Designing a minibinder against PqqD

The target is PqqD, the pyrroloquinoline quinone biosynthesis peptide chaperone from Pseudomonadota.

Target sequence: MKNTSVTLHSVPRLKPHMRLRLDKVRNVWSIQAPEKMFVLDAPSHAIASRCTGETTVERIVEELHSIFSGADRDTIAEDVISQLQDFVDKGVVEI

Starting binder sequence: QEVILEREPEENVVEVDAAGPIKDDNGIVTVYVYVFYIDKNGEEKRKYAEIKIKDGEVISVRISDKKAMDLKVEVDGDIITVYIEFYNLNQ

Computed backbone of the complex, before any changes:
Amino acid sequence: MKNTSVTLHSVPRLKPHMRLRLDKVRNVWSIQAPEKMFVLDAPSHAIASRCTGETTVERIVEELHSIFSGADRDTIAEDVISQLQDFVDKGVVEI
Amino acid sequence: QEVILEREPEENVVEVDAAGPIKDDNGIVTVYVYVFYIDKNGEEKRKYAEIKIKDGEVISVRISDKKAMDLKVEVDGDIITVYIEFYNLNQ
Repeated sequence: MKNTSVTLHSVPRLKPHMRLRLDKVRNVWSIQAPEKMFVLDAPSHAIASRCTGETTVERIVEELHSIFSGADRDTIAEDVISQLQDFVDKGVVEI
Repeated sequence: QEVILEREPEENVVEVDAAGPIKDDNGIVTVYVYVFYIDKNGEEKRKYAEIKIKDGEVISVRISDKKAMDLKVEVDGDIITVYIEFYNLNQ
């Protein structure tokens, strides 16, 4: 199987059977997969909600940097790529 | 294709959602049905079902908890209708 590494040029998309859902009781976002779910913190949710298949990782970094303007852009890029790689490794996101 | 969810009213059920239909390379169409409900402890829980269809015919229905719910699936051309009955979701 070919290794798939996330880069700034990747265009990530949630896999078709995945659903983003807010648990209104706990006020916690999750990715609902067929047989499991993944709890998301605020940064992870911000990244997951932008995995539309229409936005590059570089653009996601730019959008999140505008929101978290006090944080270093290179740090945000590193965190975004790391989180997306985790989503890809777990079979939640495709690139 | 289109998925229609028909279900009985159930006070504990917060939401019923469908993911799919998604057709694989073998021509098998998969639909997942997610049921979100509040258990007797006030916590949100999930049950699910998996429906597989080939050549317009239902070939499997797998329900995570058959004691809690049952599904009847009808395929009419491009329309997949899932009828959901609930039992003892508080258990």

All structures and binding changes here are computed predictions, not measurements.

The first design is E44D, on binder strand 5, where E44 forms a salt bridge with target R21 but lies against the like-charged target D23. What follows for predicted binding is a large enhancement. D44 makes the same contacts, so they do not explain the gain, though a shorter acid may sit more comfortably between the two charges. The swap is carried forward.

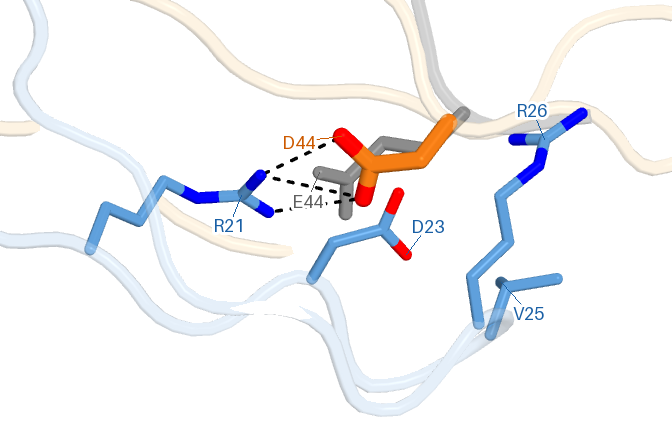
E44D, with the old side chain in gray, the new one in orange, and target R21, D23, V25 and R26 in blue. In every panel, a dashed line is a polar contact in that particular model; the discussion ignores those that don't recur across predictions.

Next is Y34W, on strand 4. Binder Y34 hydrogen-bonds to the backbone of target H17 and rests against target R19, A33 and P34. For predicted binding, the swap is neutral. W34 keeps that packing, adds target Q32 and bonds to the backbone of target A33 instead, so one bond may substitute for the other. Y34 stays.

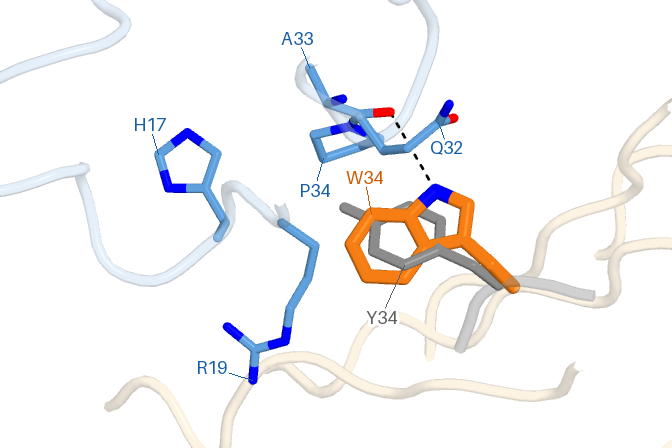
Y34W with target H17, R19, Q32, A33 and P34.

V31G changes a strand 4 residue that has no steady contact with the target. According to the prediction, it makes the binder better at holding the target. G31 only grazes target H17, and binder Y48 loses contact with target P34, which leaves the gain unexplained. G31 joins the best design so far.

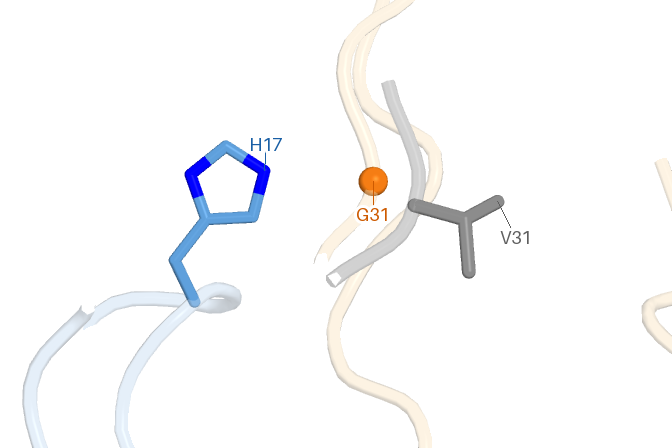
V31G with target H17.

On strand 5, R46Q replaces an arginine that hydrogen-bonds to target Q32 and the backbone of target A33 and P34. When it comes to this swap, predicted binding gets far worse. The binder can no longer be placed reliably on the target. Glutamine probably lacks the reach and the donors to serve all those partners, so R46 stays.

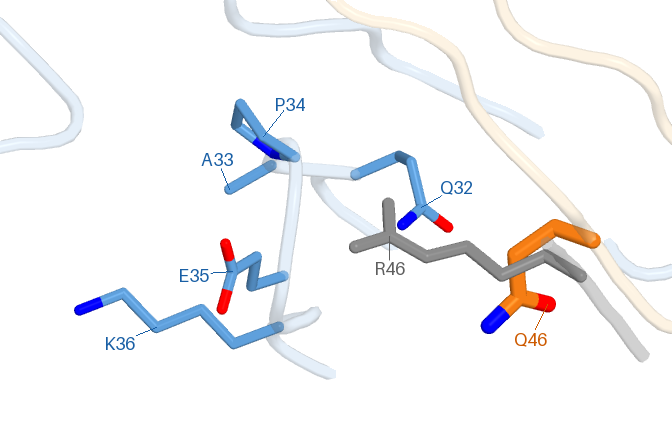
R46Q with target Q32, A33, P34, E35 and K36.

R62K, on strand 6, exchanges the residue that forms a salt bridge with target E35. In the prediction, this mutant looks like a wash. K62 only brushes E35, while binder Y48 regains contact with target P34. The bridge may contribute little, or the new packing may compensate. R62 is retained.

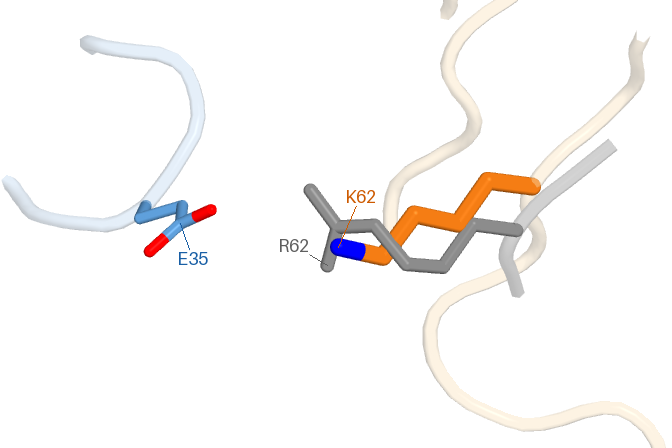
R62K with target E35.

The binder is next changed by D17E, on strand 2, where D17 lies against target R19 and pairs with its charge. What follows is a large predicted impairment. E17 keeps the salt bridge but loses the packing, and new contacts from binder Y48 to target P34 and E35 do not make up for it. The shorter acid seems to fit more closely, and D17 stays.

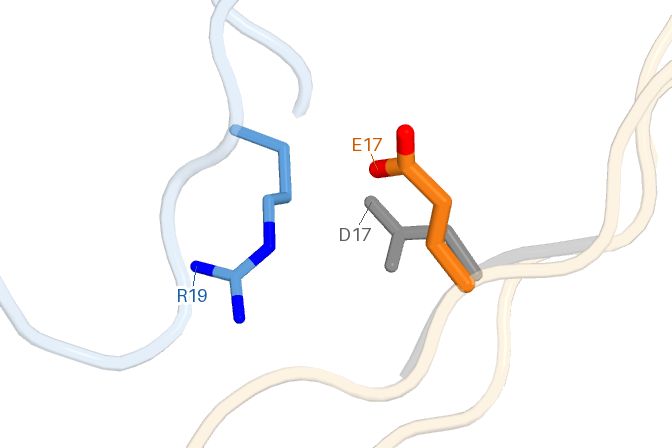
D17E with target R19.

Also on strand 2, A19I enlarges a residue nestled against target H17 and R19. For modelled binding, this is highly detrimental. I19 touches the same residues, but binder A18 loses its backbone hydrogen bond to target R19, and binder Y34 loses its packing against target R19 and A33. The extra bulk probably pries its neighbours away. A19 stays.

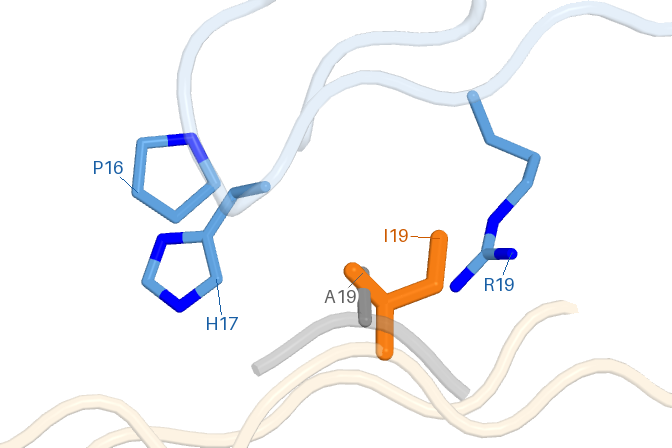
A19I with target P16, H17 and R19.

G31Y puts a ring on strand 4 where glycine grazes target H17. The binder is predicted to be no better or worse at holding the target. Y31 finds no lasting partner, binder I22 and T30 lose contacts with target P16 and H17 respectively, and binder Y48 gains one with target P34. Since tyrosine matches glycine, small size alone cannot explain glycine's advantage over valine. G31 remains.

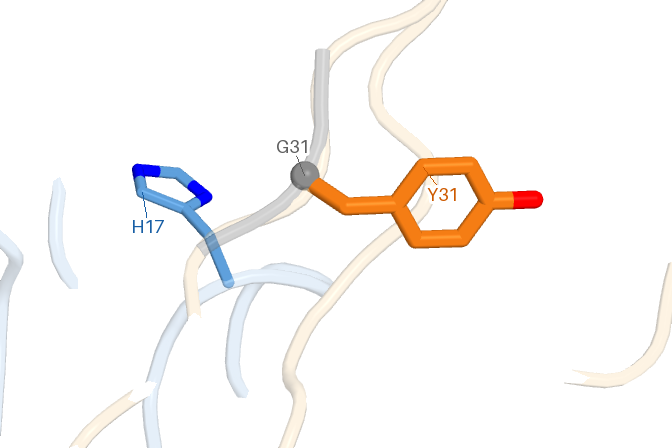
G31Y with target H17.

Y34F removes the hydroxyl through which binder Y34 bonds to the backbone of target H17. Here predicted binding gets far worse, and no dependable arrangement of the complex emerges. Given that tryptophan is tolerated, the likely requirement is a ring that can also donate a hydrogen bond. Y34 is kept.

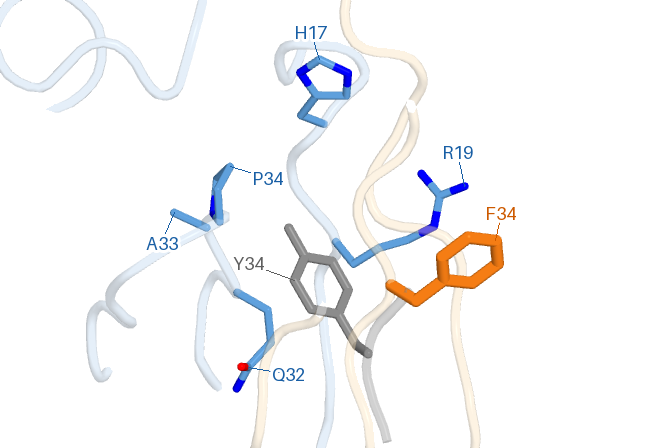
Y34F laid onto the earlier design's pose, with target H17, R19, Q32, A33 and P34.

Y48H alters a strand 5 residue that leans on target E35. As modelled, the mutant looks like an improvement. H48 trades that contact for a hydrogen bond to the backbone of target P34, and either the bond or the smaller ring could be responsible. H48 is carried forward.

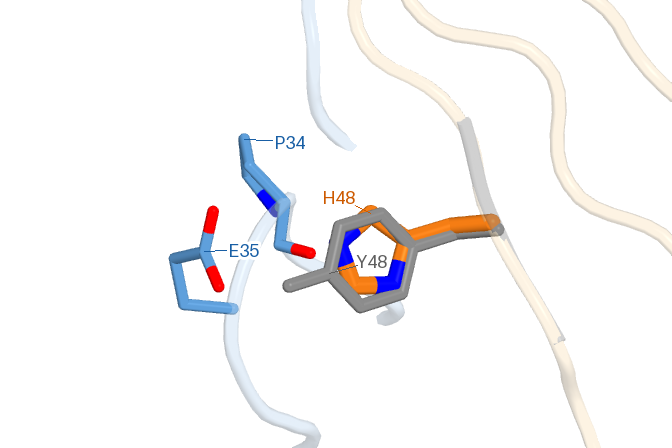
Y48H with target P34 and E35.

A binder loop is changed by G20R, where G20 shares a backbone-to-backbone hydrogen bond with target P16. The expected result is impaired binding. R20 touches P16 without that bond and brings its positive charge near target R13, while binder A18 loses its bond to target R19. Repulsion and a disturbed backbone may both contribute. G20 stays.

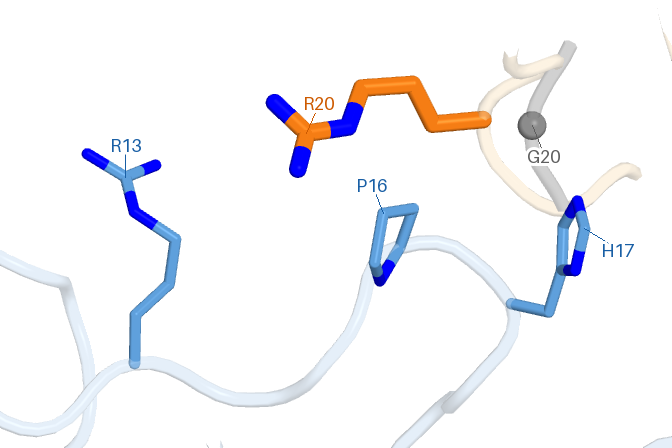
G20R with target R13, P16 and H17.

I22V trims a strand 3 side chain that sits against target P16 and H17. For predicted binding, the swap is beneficial. V22 touches the same residues, so the contacts offer no clear reason, though the smaller group may settle in more easily. V22 enters the best design so far.

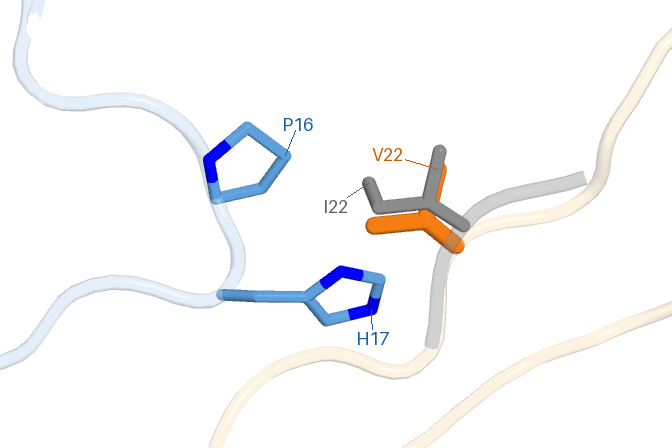
I22V with target P16 and H17.

G20W places a large, uncharged side chain on the loop residue whose backbone bonds to target P16. According to the prediction, it makes the binder worse at holding the target. W20 has no stable target contact. Both replacements lose the backbone bond, which suggests that the loop's fit depends on glycine, apart from any charge effect. G20 is kept.

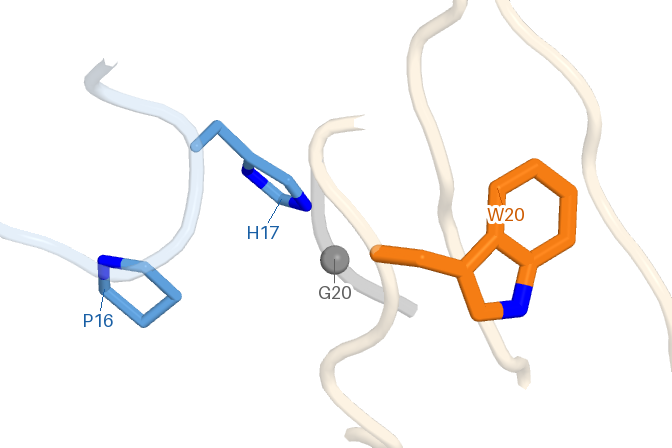
G20W with target P16 and H17.

H48L makes a strand 5 position nonpolar where histidine bonds to the backbone of target P34. With this swap, computed binding stays about where it was. L48 simply rests against P34, while binder Y34 gains a bond to the backbone of target Q32 and loses packing against target R19 and P34. The histidine's bond therefore seems replaceable. H48 remains.

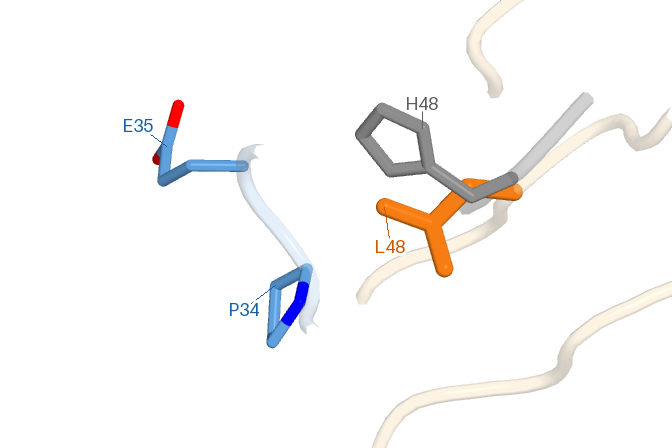
H48L with target P34 and E35.

H48Y restores the original tyrosine, now with binder V22 present, in place of the histidine bonded to target P34. In the prediction, this mutant looks like a step backward. Y48 lies against target P34 and E35 without the bond. Leucine also lacks that bond and does no harm, so tyrosine's bulk is the likelier problem. H48 stays.

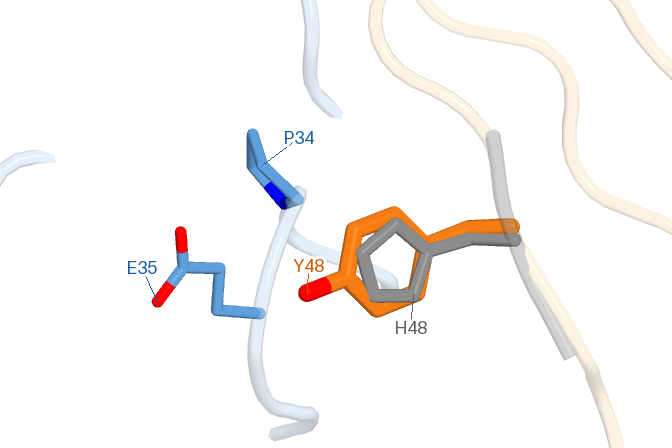
H48Y with target P34 and E35.

Y34M puts a flexible chain on strand 4, replacing the ring that bonds to target H17 and covers target R19, A33 and P34. What follows for predicted binding is a large impairment. M34 touches only target Q32, and binder E50 ends up near the like-charged target E35. This again suggests a need for a ring with a donor, and Y34 is kept.

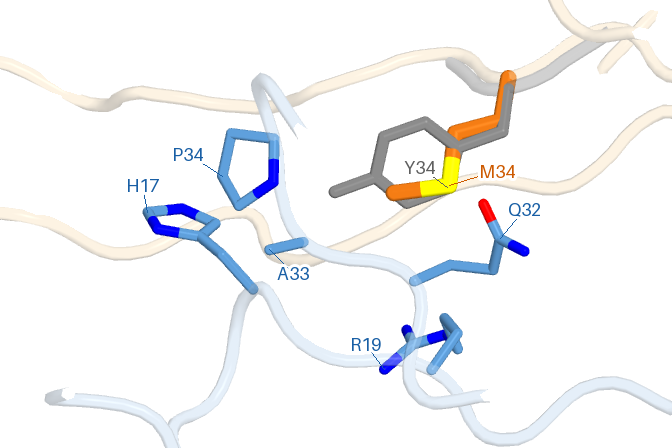
Y34M with target H17, R19, Q32, A33 and P34.

The best design overall is I22V/V31G/E44D/Y48H. It is predicted to bind far better than the starting binder, and its interface is modelled with confidence.

Final binder sequence: QEVILEREPEENVVEVDAAGPVKDDNGIVTGYVYVFYIDKNGEDKRKHAEIKIKDGEVISVRISDKKAMDLKVEVDGDIITVYIEFYNLNQ

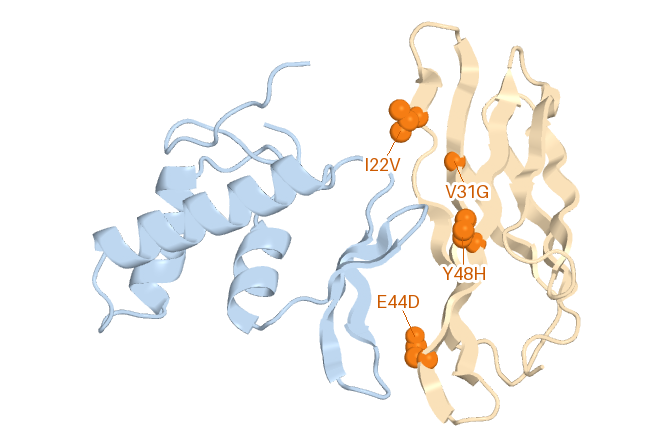
The final complex, with the target in pale blue, the binder in pale orange and the side chains changed by I22V/V31G/E44D/Y48H as orange spheres.

Against this target, the predictions favor a binder that hydrogen-bonds to the backbone around target P16, H17, A33 and P34. Binder position 34 wants a ring with a donor, tyrosine or tryptophan, position 46 wants arginine, and position 20 does best as glycine. Facing target R19 and R21, aspartate is preferred to glutamate at binder positions 17 and 44. The salt bridges from binder E15 and E43 to target R21 and R26 are present but untested, while binder position 62 accepts lysine as well as arginine.

The predictions also favor modest size elsewhere on the binder: alanine at 19, valine at 22, and histidine or leucine at 48. Glycine is preferred to valine at 31, and tyrosine matches it, for no evident reason. The changes to avoid are adding bulk at 19 or 20, lengthening the acids at 17 or 44, and removing hydrogen-bond donors from 34 or 46.